Side chains at the interface of a minibinder and a RelE/ParE toxin

The target is a type II toxin-antitoxin system RelE/ParE family toxin from Caulobacter: MSGYRLTPRAQRDFDEIWVYSKAKWGARRALTYLREIRATIALAAANPDLSPFDEDLPSGYRRRSTGSHFIFYRRGEGFIEIVRVLHQTMDIDSHLR

The starting design is a minibinder of 83 residues: QNYEYSEELIELAQALVIVLEHLPPDSASDSVYEAYFLAGQIIERARNGYYDIDEEEARKILEAAIKELGFSEEEAKAFAAEQ

Here is the predicted structure of the unmutated complex.
Amino acid sequence: MSGYRLTPRAQRDFDEIWVYSKAKWGARRALTYLREIRATIALAAANPDLSPFDEDLPSGYRRRSTGSHFIFYRRGEGFIEIVRVLHQTMDIDSHLR
Amino acid sequence: QNYEYSEELIELAQALVIVLEHLPPDSASDSVYEAYFLAGQIIERARNGYYDIDEEEARKILEAAIKELGFSEEEAKAFAAEQ
């Protein structure tokens, strides 16, 4: 189906977004937002090269925006690996070690 | 526990996802939407080989959500299989 994998750290990022969004907006609206993030991940997996390497990102990560978050990923063999899902206001360097 | 999830848990999670996705928007309670998110977590974890969510706790939550939607587990699985 989709050619992506979430690292354990990215899974925790996703879970934390759920907790925050649910507390802020309620479960229904939070779920809609998380579905949008998942859809963006699926699009990145389908077209992994559309997001070029970003000179400001360590270790050859690529980035896609979705809502108020960035999805950071690396290309693997036949799939992409989602490394982090971070809020756009976060210090990227401190979170992408 | 870090053991692989049973096929039964994965089937249950998939059934809940499919059932809820075929219902009208706003047709379920917050607790069902929470269970739907949990089902997605189980499916993703199983795909990636990470088993950090407790299977027995997850099963209880998924079963309660399916029941709240008016399905037996068998009905939910049969519905999902037809999609």
């Amino acid at each position: 189906m989709s050619g992506y994998r979430l690292t354990p750290r990215a899974q925790r990022d996703f879970d934390e977004i759920w907790v925050y969004s649910k507390a802020k907006w309620g479960a229904r609206r939070a779920l809609t937002y998380l579905r949008e993030i998942r859809a963006t991940i699926a699009l990145a997996a389908a077209n992994p090269d559309l997001s070029p390497f970003d000179e400001d990102l360590p270790s050859g990560y690529r980035r896609r925006s979705t809502g108020s978050h960035f999805i950071f990923y690396r290309r693997g063999e036949g799939f992409i690996e989602i490394v982090r899902v971070l809020h756009q206001t976060m210090d990227i360097d401190s979170h992408l070690r | 526990q870090n053991y692989e999830y049973s096929e039964e848990l994965i089937e249950l999670a998939q059934a809940l996802v499919i059932v809820l996705e075929h219902l009208p928007p706003d047709s379920a309670s917050d607790s069902v939407y929470e269970a739907y998110f949990l089902a997605g977590q189980i499916i993703e974890r199983a795909r990636n080989g990470y088993y950090d969510i407790d299977e027995e706790e997850a099963r209880k939550i998924l079963e309660a959500a399916i029941k709240e939607l008016g399905f037996s587990e068998e009905e939910a699985k049969a519905f999902a299989a037809e999609q």

The site lies mostly on the target's helices, where the hydrophobic Phe14, Trp18, Leu31 and Leu34 sit among the charged Asp15, Lys22, Arg28, Arg35 and Arg38. It continues past Gln11 and Pro8 to a strand carrying Tyr4, Arg5 and Leu6. The binder covers this surface mainly with its second helix and the loops on either side. All structures and binding changes described here are a computational model's predictions, not observations.

What happens when the binder's second helix takes p.Phe37Met and p.Glu44Ile together? The calculation strongly disfavors this variant against the starting design, which remains the running best. Originally, binder Phe37 rests against the target's Phe14, Trp18, Leu31 and Leu34, while binder Glu44 hydrogen-bonds to target Tyr4. The variant gives up both an aromatic ring and a hydrogen-bond acceptor, and it cannot be placed reliably on the target. Either loss could be responsible.

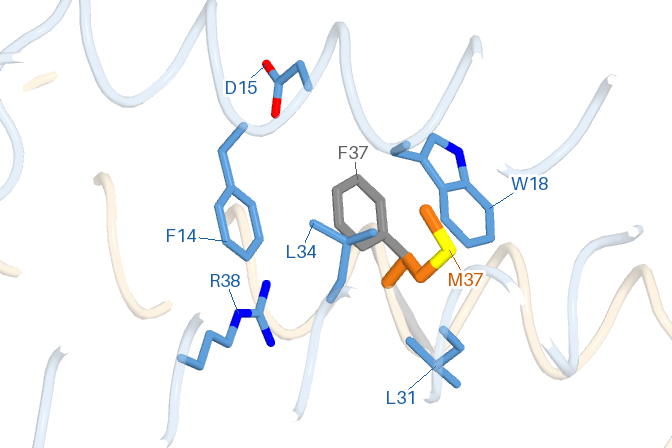
Binder p.Phe37Met overlaid on the earlier pose, with the old side chain gray, the new one orange, and target residues including Phe14, Trp18, Leu31 and Leu34 blue. Throughout, dashed lines are the polar contacts of just the one model drawn; the text counts only contacts that most of the models share.

How does p.Asp26Phe fare, in the loop before that helix? It too is strongly disfavored. Binder Asp26 forms a salt bridge with target Arg28, which an uncharged phenylalanine cannot do. No dependable complex emerges, so blaming the lost charge or the added bulk is an inference.

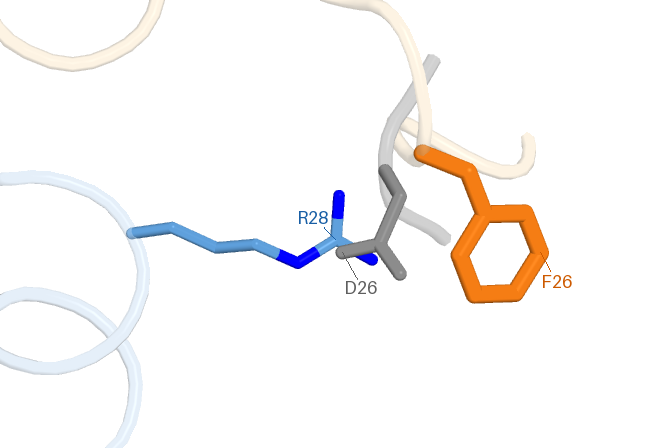
Binder p.Asp26Phe beside target Arg28.

What does p.Phe37Ser do on its own? The calculation disfavors it by a wide margin. Serine is small and polar, and would probably leave the hydrophobic surface around target Trp18 and Leu34 uncovered. The variant's placement is uncertain, but this single mutation shows that the binder's Phe37 matters in its own right.

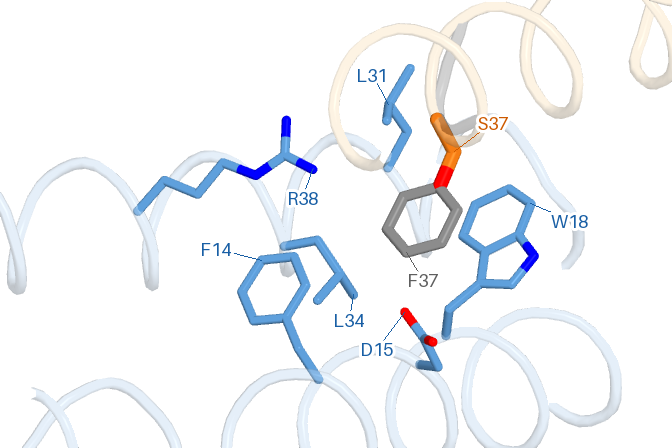
Binder p.Phe37Ser overlaid on the earlier pose, near target Phe14, Trp18, Leu31 and Leu34.

What about p.Tyr50Ile, in the loop after the second helix? This variant is disfavored. Binder Tyr50 lies against target Pro8, and aromatic rings often pair well with proline. A branched isoleucine may match that surface less well, though there is no trustworthy model of the complex to confirm it.

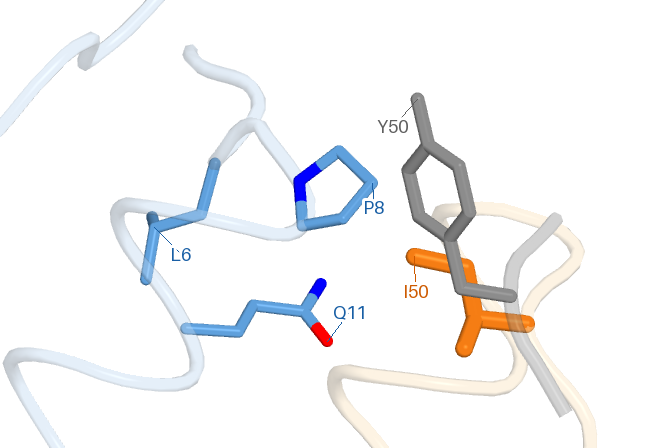
Binder p.Tyr50Ile with target Leu6, Pro8 and Gln11.

Where does the second-helix pair p.Phe37Val and p.Asn48Gln lead? To a strongly disfavored variant with no settled position on the target. Valine is hydrophobic but probably too short to span the patch that binder Phe37 covers. Binder Asn48 only grazes the target's strand and Gln11, and the effect of lengthening it cannot be separated out here.

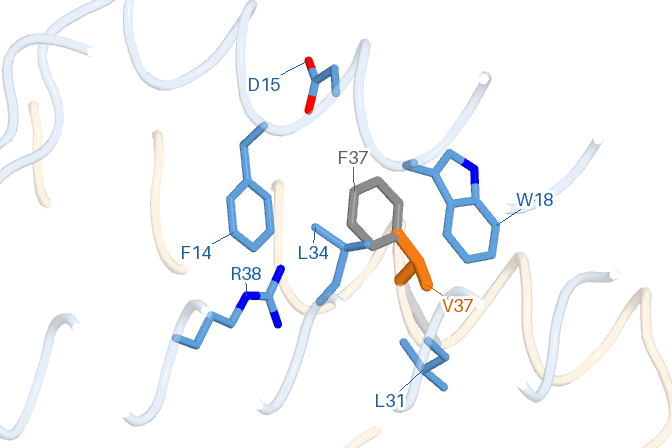
Binder p.Phe37Val overlaid on the earlier pose, facing target Phe14, Trp18, Leu31 and Leu34.

How does the calculation judge p.Phe37Trp with p.Gln41Met, one helical turn apart? It disfavors them, though less severely than the earlier variants at position 37. Tryptophan keeps an aromatic face for the hydrophobic patch but needs more room, and methionine cannot reproduce the hydrogen bond from binder Gln41 to target Asp15. The bound arrangement is unresolved, and neither mutation can take the blame alone.

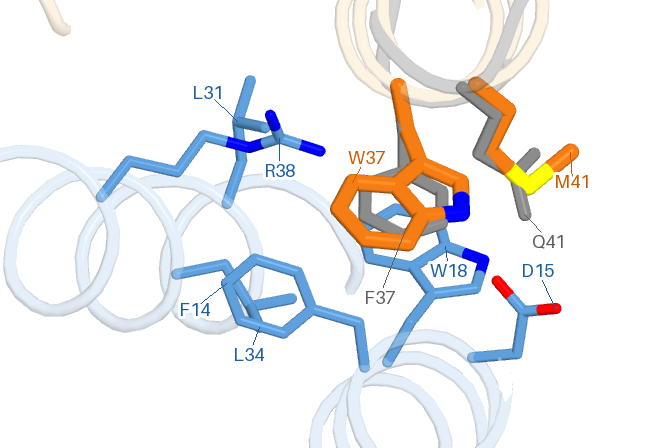
Binder p.Phe37Trp and p.Gln41Met among target residues including Phe14, Asp15 and Trp18.

What is the effect of p.Asn48Glu alone? It is disfavored, and the starting design is still the running best. In place of an asparagine that lightly touches target Tyr4, Arg5, Leu6 and Gln11, the binder has a longer, charged side chain. It may be hard to accommodate so near the strand, although the modelled complex is too uncertain to say.

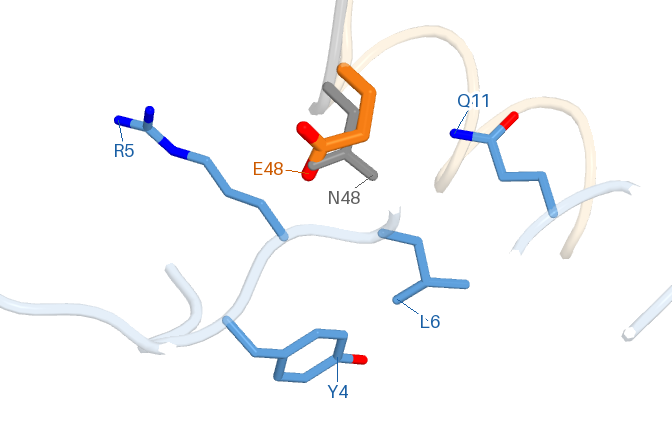
Binder p.Asn48Glu near target Tyr4, Arg5, Leu6 and Gln11.

And p.Asn48Ser, at the same position? The calculation favors it, and this variant becomes the running best. Binder Ser48 hydrogen-bonds to the backbone of target Leu6, and binder Arg45 gains a hydrogen bond to target Gln11. A short hydroxyl side chain seems to have the reach this backbone calls for, which also fits the poorer showing of the longer glutamate.

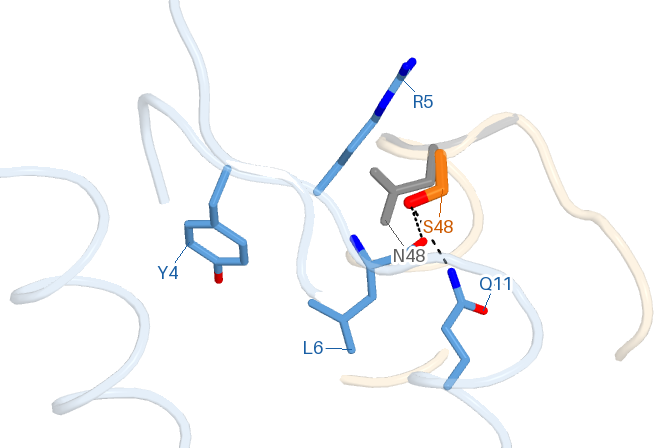
Binder p.Asn48Ser near target Tyr4, Arg5, Leu6 and Gln11.

With Ser48 carried forward, what follows from p.Arg47Leu in the second helix and p.Tyr50Leu in the next loop? The pair is disfavored. In the running best, binder Arg47 only brushes target Ser2, Gly3 and Tyr4, and its replacement only brushes Arg5. Leu50 still meets target Pro8, but binder Arg45 no longer packs against target Gln11. The fit at this end may be looser, through either mutation or both.

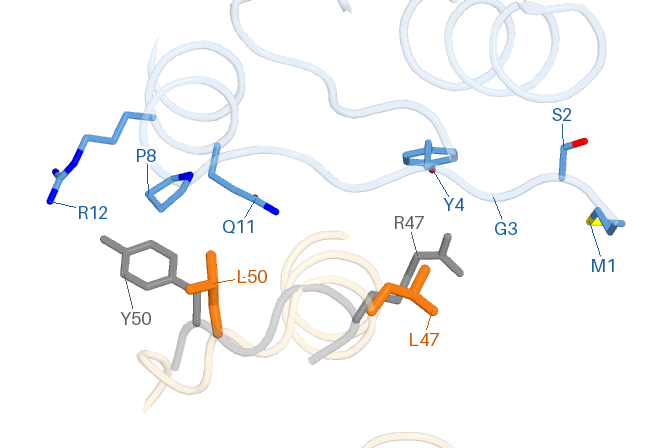
Binder p.Arg47Leu and p.Tyr50Leu with target residues including Tyr4, Pro8 and Gln11.

How does the second helix respond to p.Arg45Gln? The variant is heavily disfavored. Binder Arg45 lies along target Gln11, hydrogen-bonds to it, and forms a salt bridge with target Asp15. Glutamine can still make hydrogen bonds but is shorter and neutral, which plausibly explains why no convincing complex is found.

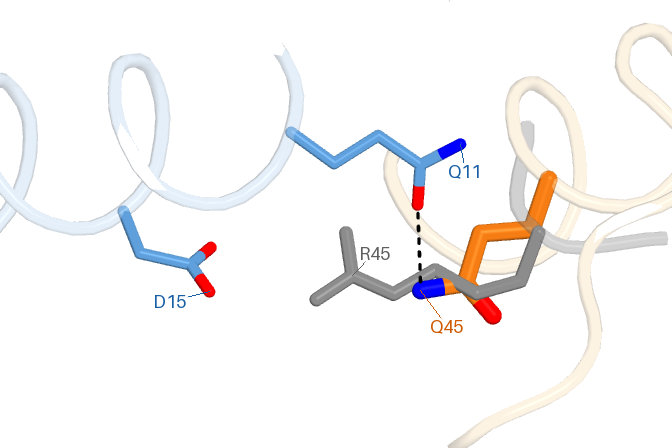
Binder p.Arg45Gln with target Gln11 and Asp15.

What if p.Phe37Val is combined with p.Arg47Ala? The calculation strongly disfavors the combination and cannot position it with confidence. Binder Arg47 has only glancing contact here, whereas Phe37 covers the target's hydrophobic patch. The lost ring is the likelier cause, given the serine result at position 37, but this pair does not isolate it.

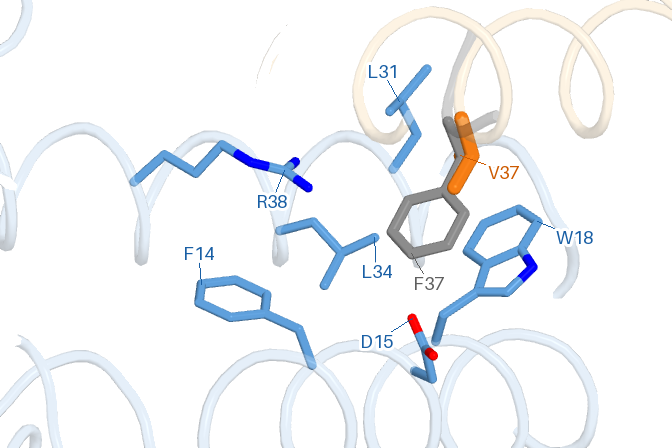
Binder p.Phe37Val with target residues including Phe14, Trp18, Leu31 and Leu34.

What comes of p.Glu44Asp, which shortens a second-helix acid by one methylene group? It is favored and joins Ser48 in the running best. Just before this mutation, binder Glu44 rests against target Leu6, whereas Asp44 forms a salt bridge with target Arg38. Binder Arg45 loses its hydrogen bond to target Gln11, but giving the carboxylate a positive partner appears to outweigh that.

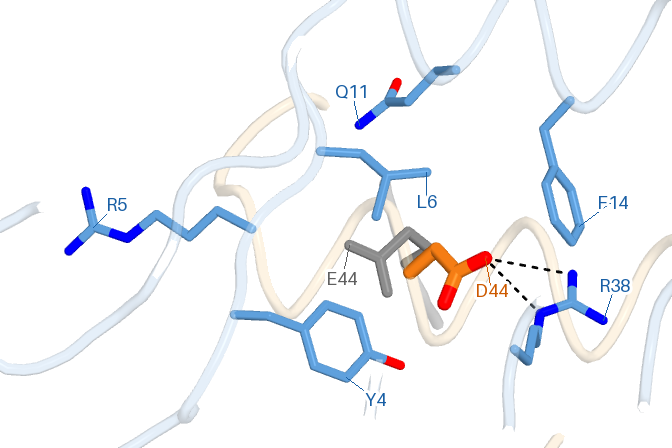
Binder p.Glu44Asp with target residues including Tyr4, Leu6, Gln11 and Arg38.

How do p.Gly40Ser, in the second helix, and p.Tyr50Ile perform together? They are disfavored by the calculation. Serine, like glycine, hardly reaches target Arg38. Ile50 keeps the contact with target Pro8 but lacks the one Tyr50 now makes with Gln11, and binder Phe37 loses its packing against target Phe14. The result agrees with the earlier test of isoleucine alone and leaves serine's share unknown.

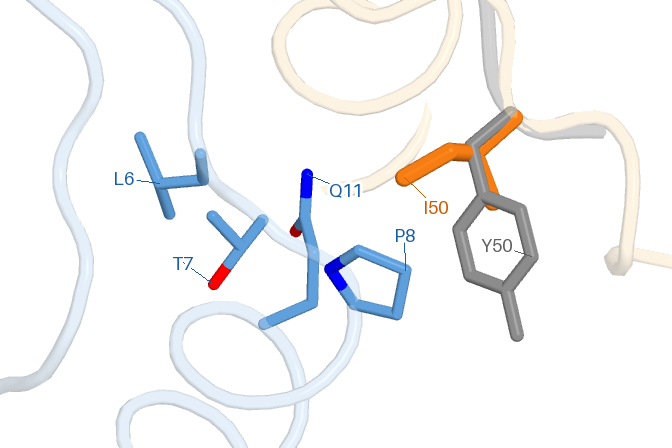
Binder p.Tyr50Ile with target Leu6, Thr7, Pro8 and Gln11.

What does p.Gln41Glu do, exchanging an amide for an acid of similar shape? The calculation disfavors it. Binder Gln41 hydrogen-bonds to target Asp15, while Glu41 puts a negative charge next to that same carboxylate. Trading a hydrogen-bond donor for charge repulsion is the likely cost.

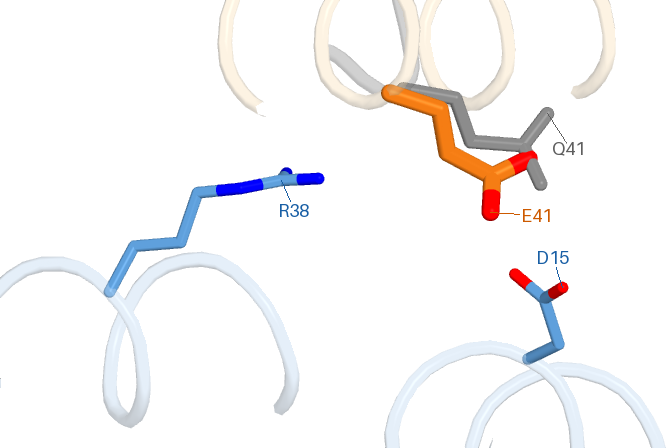
Binder p.Gln41Glu with target Asp15 and Arg38.

Earlier in the same helix, what about p.Glu34Leu? This mutation is strongly disfavored. Binder Glu34 lies against target Trp18 and Lys22 and forms a salt bridge with the lysine. Leucine could in principle pack against tryptophan, but it offers the lysine no charge. No reliable bound structure results, which suggests that hydrophobic contact alone is not enough here.

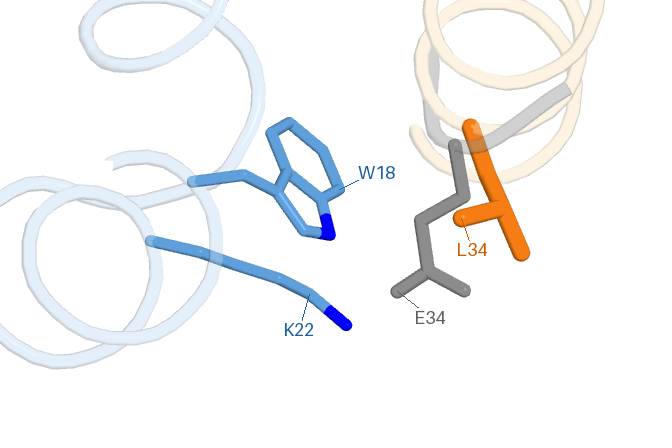
Binder p.Glu34Leu with target Trp18 and Lys22.

What happens with p.Ile10Val in the first helix and p.Tyr36Gly in the second? The calculation favors the pair, and both pass into the running best. Binder position 10 has no persistent target contact before or after. Tyr36 packs against target Leu31 and Arg35, while Gly36 merely skims Leu31, and binder Phe37 trades contact with target Phe14 for Asp15. These contacts do not explain the gain, especially as glycine usually destabilizes helices, and neither mutation can be credited alone.

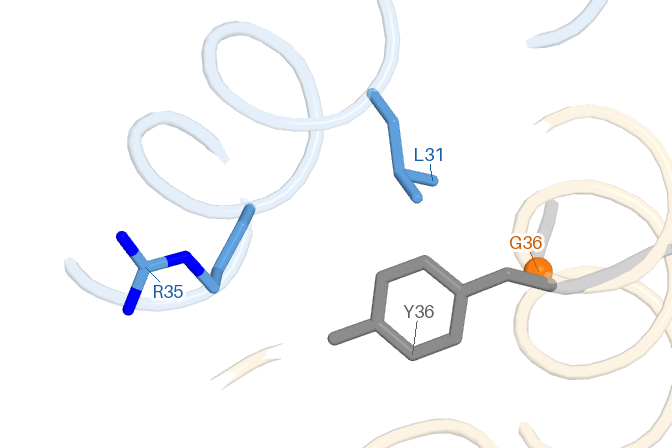
Binder p.Tyr36Gly with target Leu31 and Arg35.

In this new background, how does p.Asp44Glu compare? The return to glutamate is disfavored, so Asp44 stays. Binder Glu44 rests against target Leu6 and hydrogen-bonds to its backbone, but gives up the salt bridge with target Arg38. The exchange has now been run in both directions, and both results suggest that the charge pair is worth more.

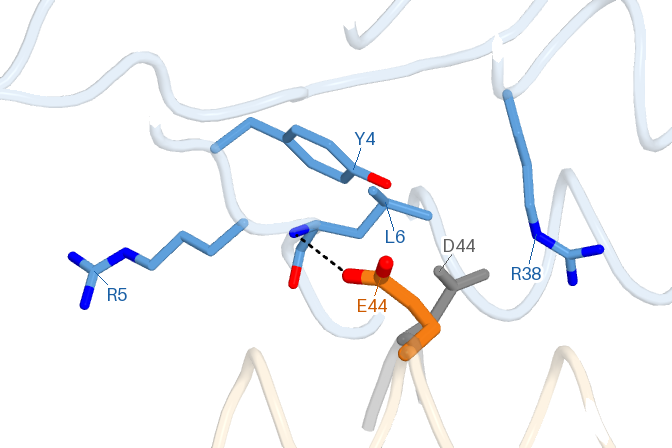
Binder p.Asp44Glu with target Tyr4, Arg5, Leu6 and Arg38.

What does the same lengthening do in the loop, as p.Asp26Glu? The calculation is about indifferent, and the running best keeps Asp26. The salt bridge with target Arg28 dwindles to a passing contact at no clear cost. Set beside the phenylalanine result, this suggests that a polar or acidic side chain matters more here than that exact bridge.

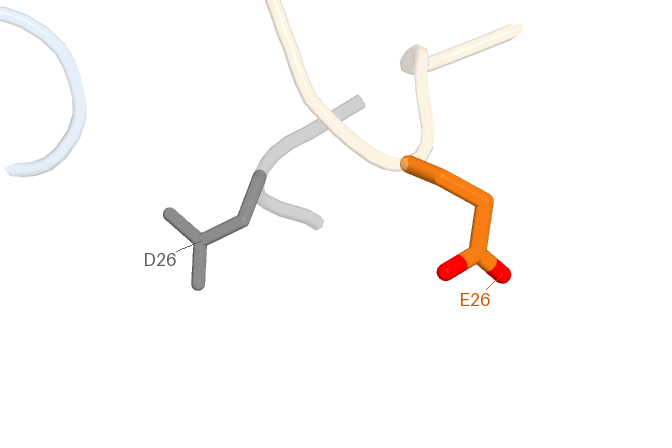
Binder p.Asp26Glu, with the old binder overlaid on the new pose and no target residue near enough to be drawn.

The best design overall carries p.Ile10Val, p.Tyr36Gly, p.Glu44Asp and p.Asn48Ser. The calculation strongly favors it over the start and models its interface with confidence. Its sequence is: QNYEYSEELVELAQALVIVLEHLPPDSASDSVYEAGFLAGQIIDRARSGYYDIDEEEARKILEAAIKELGFSEEEAKAFAAEQ

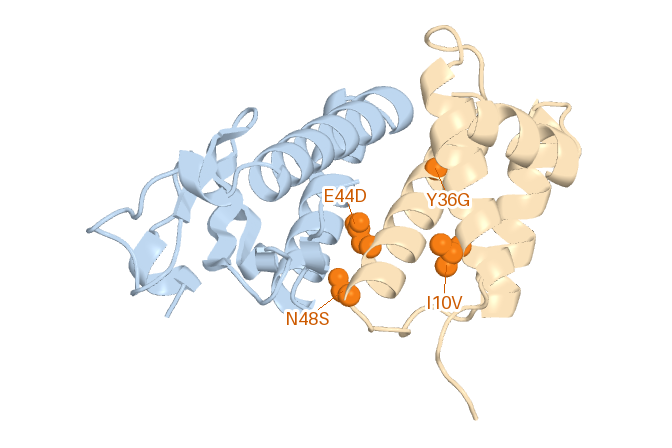
The whole final complex, with the target pale blue, the binder pale orange, and side chains that differ from the start as orange spheres.

So what does this target want from a binder? The predictions favor a helix with an aromatic anchor among well-matched charges. The anchor is binder Phe37, which ends up against target Asp15, Trp18 and Leu34, and every variant that replaces it is disfavored. Around it, they favor Glu34 for target Lys22, Arg45 and the neutral donor Gln41 for target Asp15, and the short acid Asp44 for target Arg38.

Toward the edges, the predictions favor a small hydroxyl at binder position 48 for the backbone of target Leu6, tyrosine at 50 for target Pro8, and either acid at 26 near target Arg28. Binder Tyr33 covers target Ala27, Arg28 and Leu31, and binder Arg47 meets target Tyr4, but neither is tested alone. Position 36 can do without its ring, at least alongside Val10. The changes to avoid are shrinking the anchor, placing an acid beside target Asp15, putting glutamate at 48 or isoleucine at 50, and replacing the charged residues at 26, 34 or 45 with uncharged ones like those tried here.